# Interface edits in a nanobody against a RelE-family toxin

The target is the RelE-family toxin of a bacterial toxin-antitoxin system.

Target sequence: MQYPDAEQPLKAWVDEAKNAQWRSPHDIKEKYKNASILKNNRVVFNIKGNEYRLIVSIFYPAGWLYIKFIGTHKQYDTIDANIIELKEFKK

Starting nanobody, numbered sequentially: QVQLVESGGGLVQPGGSLRLSCAASGFTFSGNGIDAMGWFRQAPGQGLEAVAAIKLRSGTAYYADSVKGRFTISRDNSKNTLYLQMNSLRAEDTAVYYCAALERYLYIFHGSPAYWGQGTLVTVSS

This is the structural model for those sequences.
């Protein structure tokens, strides 16, 4: 699935995330009030307003972020945000 | 090419211990390119959860709160092998454990190019 109109908003999010030093979900909610905090250190971000959802898993001790999903809000409604894995990972 | 092979999983009673190993090939722990390694786990019906990580050069270790004090990550550069010593095991530690190799840009992963093993099953049950 390709989303050309999400490319620049995603790059902006990536730049902010690289520099954020998030220590906990509280730090994320301070900057991203509309982000959803899920189980297992997952967070759902809105990209380009409400058009796209980005699911990230965060290992807060090391500051590591793993993209689990990027898609439209319609696609997001068809998946389980708590368990979805990016297709490129082996399981 | 990079390969990671986990071993050491099995069935253990609560309170018991296991030591997981991850043999790496296709790169060296003392080389450039791979900055850190870690252990992740996936319980039935759950997403992947980071458990522990270690920076290969410094030996600095990081732990999820759920395992801190019970699990110890380490590595042996001469054997190119990563370890996870798991003590005081609990039923909630039951999962498939995966070894992973991580590049220096640690804060965002796009599935690839992080390298993953096939996993080793740990079952903690009476």
């Amino acid at each position: 699935m390709q989303y050309p109109d999400a490319e620049q908003p995603l790059k902006a999010w990536v730049d902010e995330a690289k520099n954020a030093q998030w220590r906990s979900p509280h730090d994320i909610k301070e900057k991203y009030k509309n982000a959803s905090i899920l189980k297992n250190n997952r967070v759902v971000f809105n990209i380009k307003g409400n058009e796209y959802r980005l699911i990230v898993s965060i290992f807060y001790p090391a500051g590591w972020l793993y993209i689990k999903f990027i898609g439209t809000h319609k696609q997001y409604d068809t998946i389980d945000a708590n368990i979805i894995e990016l297709k490129e990972f082996k399981k | 090419q990079v390969q990671l092979v986990e071993s050491g999983g099995g069935l253990v009673q609560p309170g018991g211990s296991l030591r997981l190993s991850c043999a790496a090939s296709g790169f060296t722990f003392s080389g450039n390119g791979i900055d850190a390694m870690g252990w992740f786990r996936q319980a039935p019906g759950q997403g992947l959860e980071a458990v522990a990580a270690i920076k290969l050069r410094s030996g600095t270790a990081y732990y999820a709160d759920s395992v801190k004090g019970r699990f110890t990550i380490s590595r042996d550069n001469s054997k190119n092998t990563l370890y996870l010593q798991m003590n005081s095991l609990r039923a909630e530690d039951t999962a498939v454990y995966y070894c992973a190799a991580l590049e220096r840009y640690l804060y965002i992963f796009h599935g690839s190019p992080a390298y993953w093993g096939q996993g080793t099953l740990v079952t903690v049950s009476s």

All structures and binding outcomes here are computed predictions, not measurements.

## M37F+L106V+I108R

In the presence of M37F+L106V+I108R, predicted binding appears essentially unaffected. In the binder's CDR3 loop, Arg108 trades isoleucine's packing on target Val14, Leu65 and Ile67 for hydrogen bonds to the backbone of Ala20 and Leu65. Binder positions 37 and 106 lose touch with target Trp64, while His110 gains contact with target Tyr66. Gains and losses may cancel, and the starting design remains the parent.

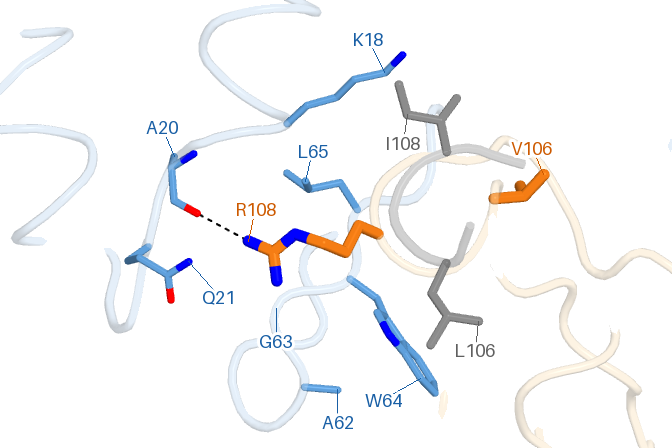
I108R and L106V near target Ala20, Trp64 and Leu65, with the parent laid onto the new pose, old side chains gray, new ones orange and target residues blue. Each close-up shows one of several predicted models, with close polar atoms joined by dashes; the discussion ignores those that don't recur across predictions.

## L106I+G111A+S112T

The modelled interaction between the target and the L106I+G111A+S112T mutant is about the same. In the parent, Leu106 rests on target Trp64, Gly111 grazes the surface, and Ser112 makes a backbone hydrogen bond to target Glu88. The mutant cannot be placed reliably, so the result is uncertain and the edits are not kept.

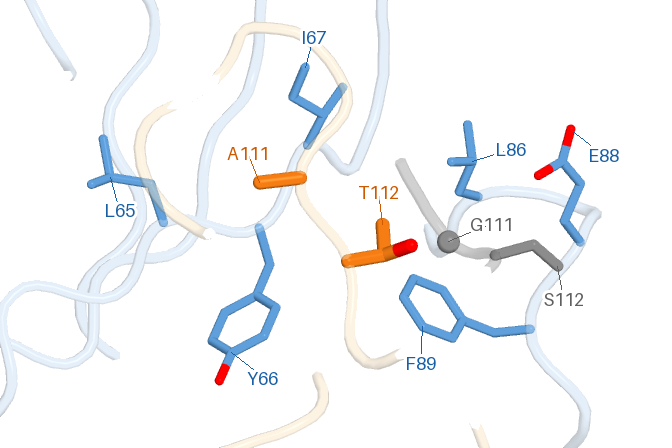
G111A and S112T, laid onto the parent's pose, near target Leu86, Glu88 and Phe89.

## Y107R+H110W+S112G

Once Y107R+H110W+S112G is introduced, the predicted interaction strengthens greatly. Where binder Tyr107 lay against target Lys18, arginine hydrogen-bonds to the backbone of Ala17, Lys18, Ala20 and Gly63, a natural role for guanidinium near the end of a helix. Binder Trp110 packs against target Ile67 and Leu86, which histidine only brushed.

Gly112 gives up the bond to target Glu88, but its flexibility may help neighbouring Gly111 form new backbone hydrogen bonds with target Ile67 and Lys68. No single edit can be credited, and all three pass into the new parent.

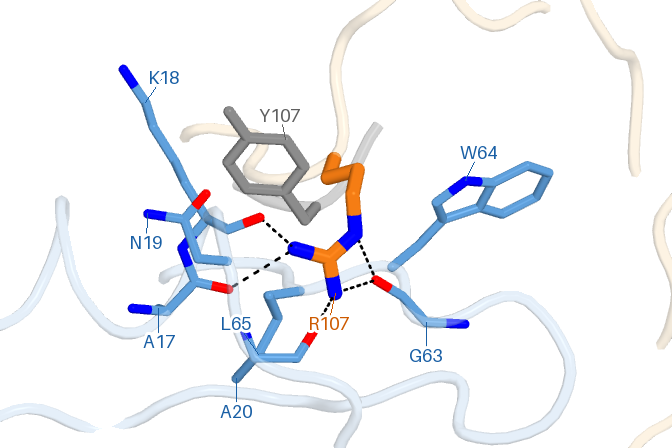
Y107R beside target Ala17, Lys18, Ala20 and Gly63.

## L102P

L102P leaves the binder's predicted hold looser than the parent's. Both leucine and proline at this CDR3 position contact target Trp64, but framework Gln46 loses a hydrogen bond to target Asn40. Proline's constrained backbone may alter how the binder sits in this background. The parent is retained.

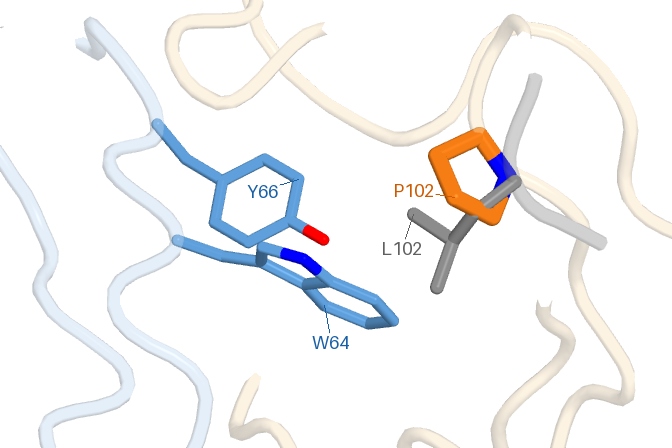
L102P beside target Trp64 and Tyr66.

## A36Q+L102P+Y105G+F109S

With A36Q+L102P+Y105G+F109S present, predicted binding appears enhanced. Binder Ser109 sheds phenylalanine's packing on target Trp64 and Tyr66 yet preserves the backbone pairing with Leu65 and Ile67. Gln36 and Pro102 still meet target Trp64, and position 105 has no lasting contact before or after.

Elsewhere, binder Phe40 gains target Trp64 and Trp110 gains Leu10, while Ile108 leaves Ile67. All four edits enter the parent, including the proline that was unfavourable alone, so the others apparently offset or remove its cost.

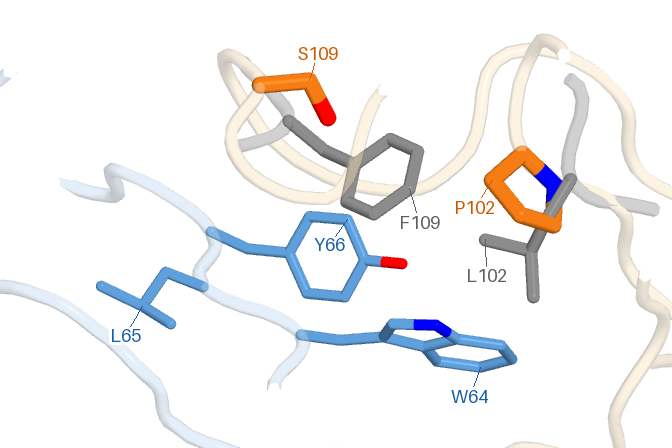
F109S and L102P beside target Trp64, Leu65 and Tyr66.

## G33L+W110F+G112S+P113S

The computed interaction between the target and the G33L+W110F+G112S+P113S mutant suffers severely. Binder Trp110 spans target Leu10, Ile67, Ile70 and Leu86, whereas phenylalanine reaches only Ile67. Ser113 loses proline's contact with target Tyr66, Gly111 loses both backbone bonds, and neither Leu33 nor Ser112 engages the target. Poorer hydrophobic coverage and a shifted loop probably both contribute, and the edits are dropped.

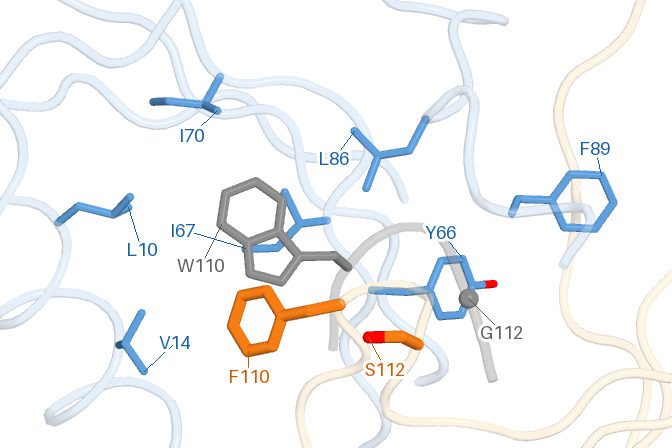
W110F and G112S among target Leu10, Ile67, Ile70, Leu86 and Phe89.

## A53P+P102K+S109N+W110L

Once A53P+P102K+S109N+W110L is introduced, the predicted interaction weakens sharply. In the parent, Ala53 and Pro102 contact target Trp64, Ser109 pairs with the target strand, and Trp110 covers the hydrophobic patch. With no dependable pose for the mutant, the loss cannot be traced to particular contacts. The parent stands.

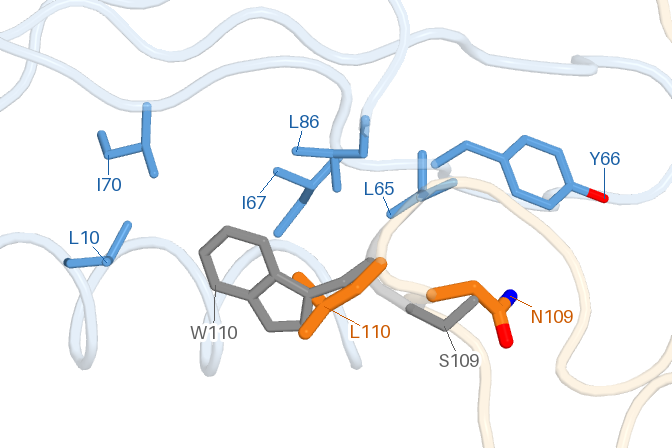
W110L and S109N with target Leu10, Leu65, Ile67 and Leu86.

## Y62F+R107W+G112A

Y62F+R107W+G112A leaves the modelled hold much looser and is discarded. In CDR2, Phe62 retains tyrosine's contacts with target Phe59, Pro61 and Ala62. Trp107 keeps the backbone pairing with target Leu65 but lacks arginine's other hydrogen bonds, and Ala112 now presses on target Phe89. A rigid indole at 107 or lost flexibility at 112 could be responsible.

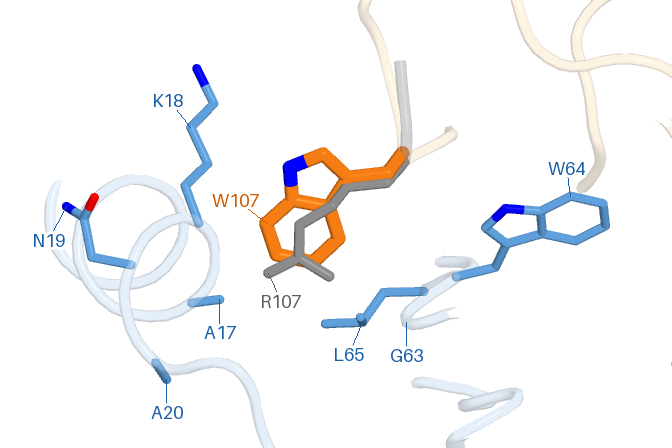
R107W beside target Ala17, Lys18, Gly63 and Leu65.

## P113I

In the presence of P113I, predicted binding appears greatly diminished. Isoleucine does not replace proline against target Tyr66, and the effects spread: binder Arg107, Trp110 and Gly111 lose their links to target Ala17, Ile70 and Ile67, respectively. This suggests that the proline, which is retained, both packs on the aromatic ring and shapes CDR3.

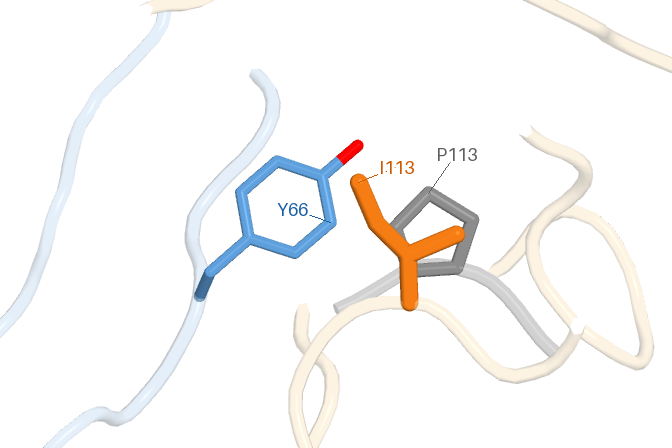
P113I beside target Tyr66.

## G38I+W110Y+G111V+G112A

The predicted interaction with the G38I+W110Y+G111V+G112A mutant suffers heavily. Binder Tyr110 leaves the hydrophobic patch for target Lys18 and Leu65, Val111 loses glycine's backbone bonds, and Ala112 only skims the surface. The loop seems to slip along the target strand. New packing of Ile38 on target Trp64 does not compensate, and the parent is kept.

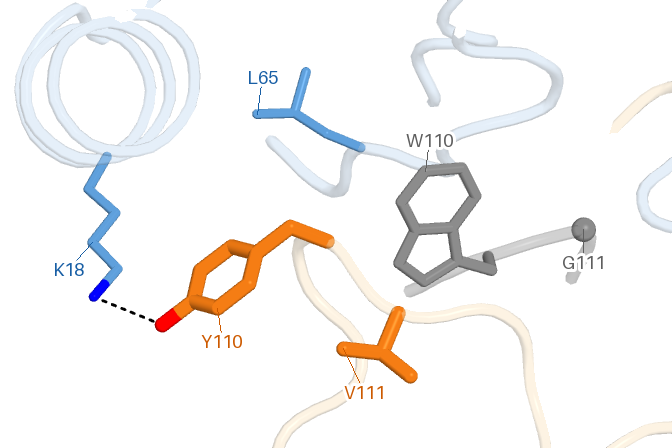
W110Y and G111V near target Lys18 and Leu65, with the parent laid onto the new pose.

## R107M

Once R107M is introduced, the computed interaction persists largely unaltered. Methionine loses arginine's side-chain hydrogen bonds but lies against target Gly63 and Trp64 and keeps the pairing with Leu65. The lost bonds thus seem replaceable by packing from another long, flexible side chain. Arginine stays in the parent.

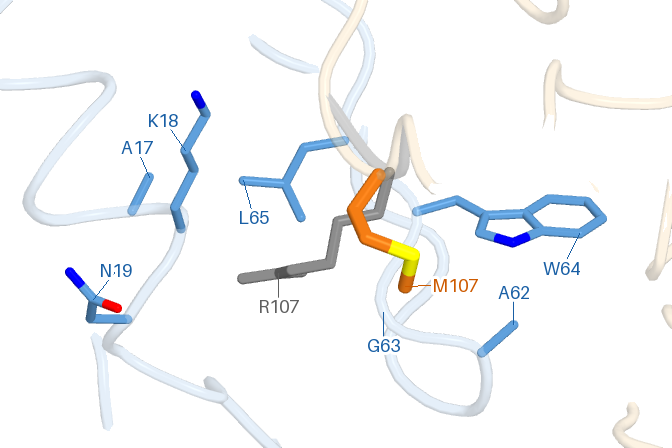
R107M beside target Lys18, Gly63, Trp64 and Leu65.

## G111E

G111E leaves the predicted hold far looser than the parent's. Glutamate gains a salt bridge with target Lys87 but forfeits the backbone bonds to Ile67 and Lys68, and binder Trp110 loses target Ile70. A side chain here probably keeps the main chain from approaching the strand. Glycine is retained.

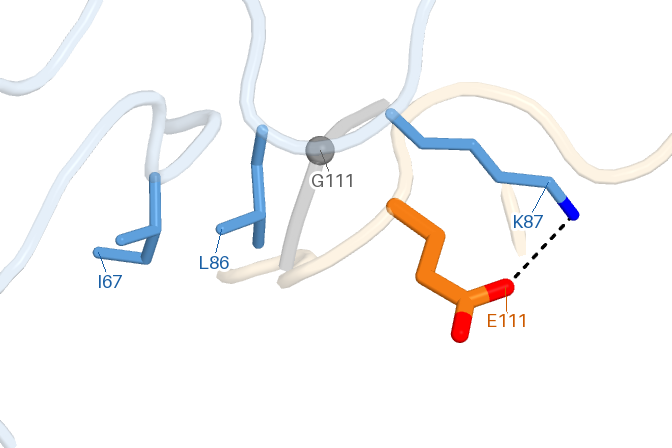
G111E near target Ile67, Leu86 and Lys87.

## E103K

In the presence of E103K, predicted binding appears enhanced. Neither residue at this CDR3 position makes a persistent target contact, so contacts do not explain the gain. The charge reversal might act through longer-range electrostatics or loop conformation. Lys103 joins the parent.

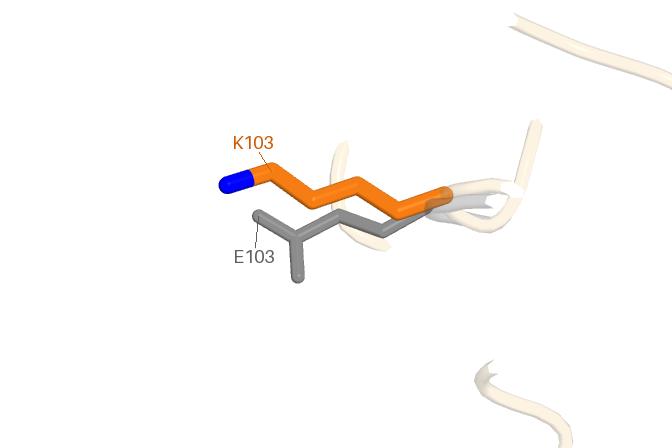
E103K, with no target residue near enough to be drawn.

## P113Y

The modelled interaction between the target and the P113Y mutant suffers greatly. Like isoleucine, tyrosine loses the contact with target Tyr66, and binder Trp110 withdraws from target Ile70 and Leu86. Despite gains elsewhere, including a hydrogen bond from Gln36 to target Trp64, the result again suggests a structural role for proline, which stays.

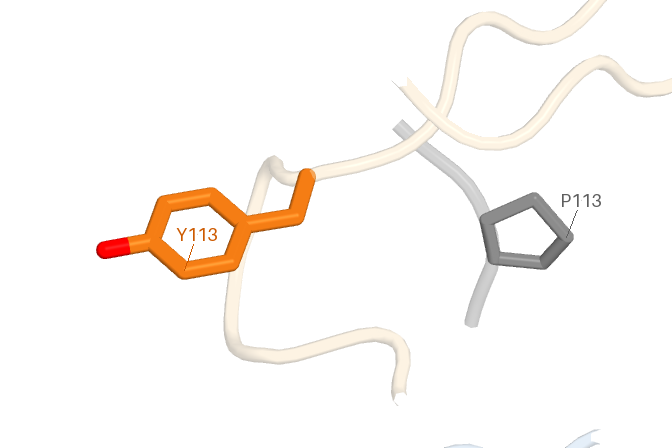
P113Y, with the parent laid onto the new pose and no target residue within drawing range.

## Y62V+I108Y+S109F

Once Y62V+I108Y+S109F is introduced, the predicted interaction weakens markedly. Binder Val62 keeps the same partners, Tyr108 exchanges target Ala17 for Val14, and Phe109 regains target Trp64 and Tyr66. Binder Leu48 and Arg107 lose packing on target Glu85 and Gly63, respectively. These modest changes do not readily explain so large a loss, and none of the edits is kept.

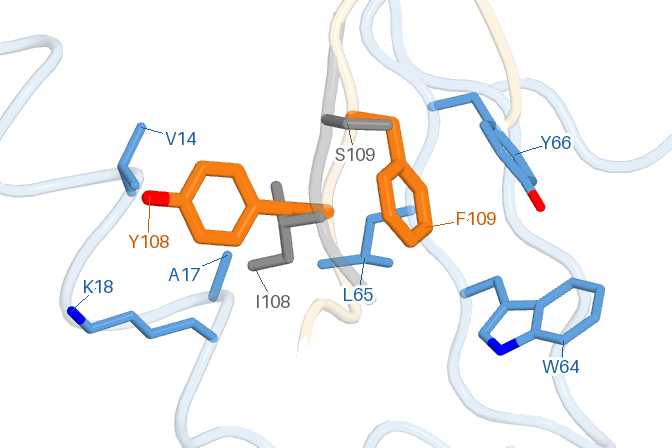
I108Y and S109F among target Val14, Lys18, Trp64 and Tyr66.

## Q36M

Q36M leaves the predicted hold much as it was. Methionine at this CDR1 position rests on target Trp64, as glutamine and alanine do, and binder Arg107 also picks up that ring. Packing here seems not to require a polar amide. The parent keeps Gln36.

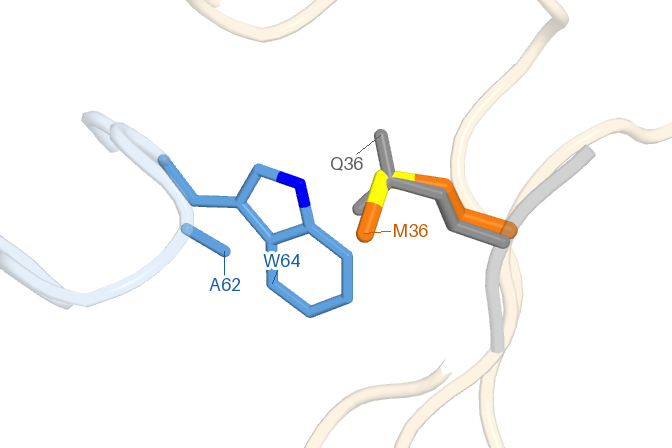
Q36M beside target Ala62 and Trp64.

## R107I+W110I+G111S+G112S

With R107I+W110I+G111S+G112S present, computed binding appears severely diminished. Binder Ile107 replaces arginine's network with a contact to target Tyr66, and Ile110 reaches only Ile67. Neither new serine engages the target, and Ser109 loses its bond to target Leu65. The strand pairing appears to come partly undone, and the edits are dropped.

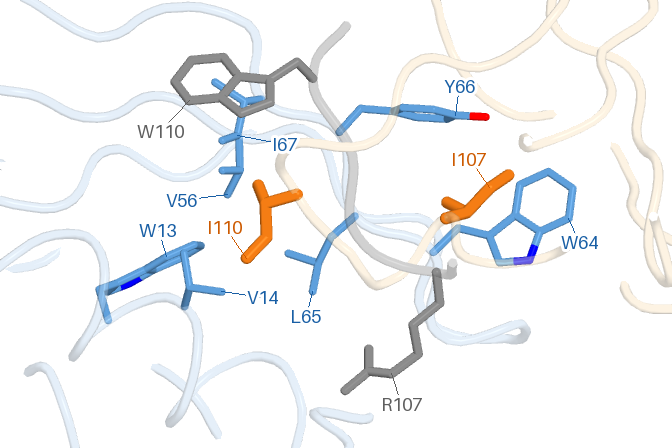
R107I and W110I near target Leu65, Tyr66 and Ile67.

## R107G+W110I+G111R+P113S

The predicted interaction with the R107G+W110I+G111R+P113S mutant suffers badly. Binder Gly107 merely grazes the strand, Ile110 retains only target Ile67, and Arg111 and Ser113 find no stable partner. Ser109 also loses its bond to target Ile67. Removing several CDR3 anchors together is the likely cause, and the parent is unchanged.

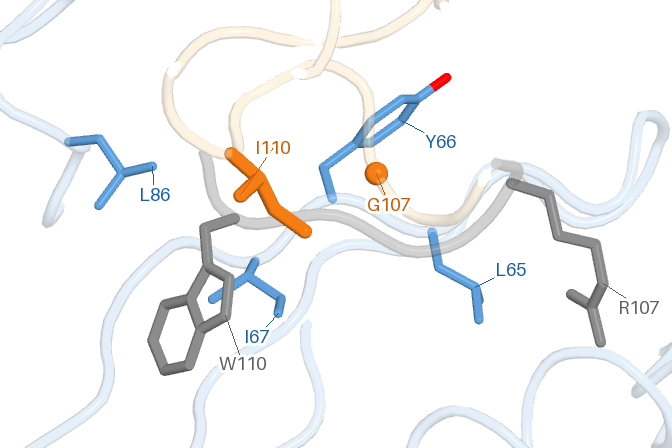
R107G and W110I near target Leu65, Tyr66, Ile67 and Leu86, with the parent laid onto the new pose.

## R107G+G111R+G112N+P113S

Once R107G+G111R+G112N+P113S is introduced, the modelled interaction weakens greatly. Binder positions 107 and 111 lose their hydrogen bonds, and position 113 leaves target Tyr66. Asn112 now touches target Leu86, while Trp110 no longer does. Tryptophan apparently cannot sustain the interface without the surrounding loop, and these edits are not kept.

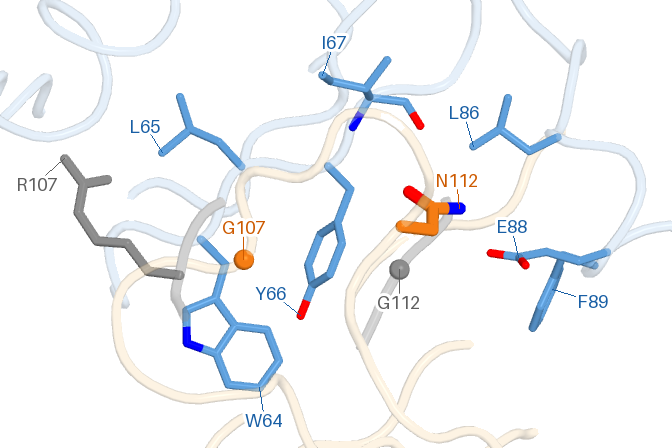
R107G and G112N near target Leu65, Tyr66 and Leu86.

## The resulting design and what the target favours

The best design carries A36Q+L102P+E103K+Y105G+Y107R+F109S+H110W+S112G. It is predicted to bind far better than the starting nanobody, through a confidently modelled interface.

Final sequence: QVQLVESGGGLVQPGGSLRLSCAASGFTFSGNGIDQMGWFRQAPGQGLEAVAAIKLRSGTAYYADSVKGRFTISRDNSKNTLYLQMNSLRAEDTAVYYCAAPKRGLRISWGGPAYWGQGTLVTVSS

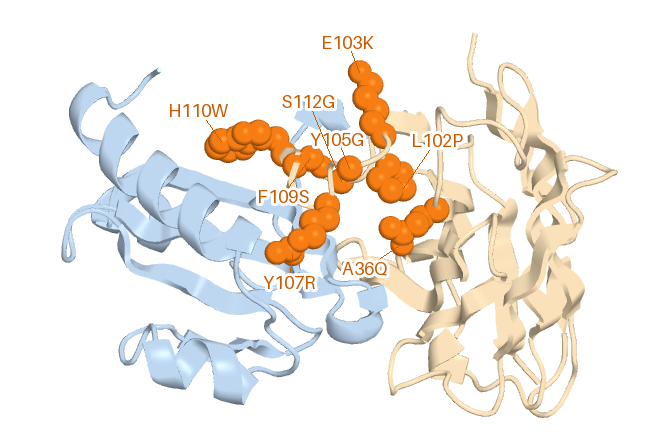
The final complex, with the target pale blue, the binder pale orange and side chains that differ from the start as orange spheres.

The predictions favour a CDR3 whose backbone, at positions 107, 109 and 111, pairs with the target strand from Leu65 to Lys68. Single edits give the clearest support to Gly111, which approaches that strand, and Pro113, which lies on target Tyr66. Trp110, covering target Leu10, Ile67, Ile70 and Leu86, and flexible Gly112 also appear preferred, although they are only ever changed alongside other residues. Position 107 suits a long, flexible arginine or methionine, Ile108 supplies hydrophobic packing, and serine suffices at 109. Lysine is favoured over glutamate at 103 without any steady contact.

Around this loop, binder Gln36, Phe40, Ala53 and Pro102 surround target Trp64, Ala50 and Tyr62 meet target Phe59, and Leu48 and Trp116 meet target Phe89. The predictions argue against adding a side chain at 111, replacing Pro113 or shrinking Trp110, and against buying a new contact, even a salt bridge, at the expense of the backbone pairing.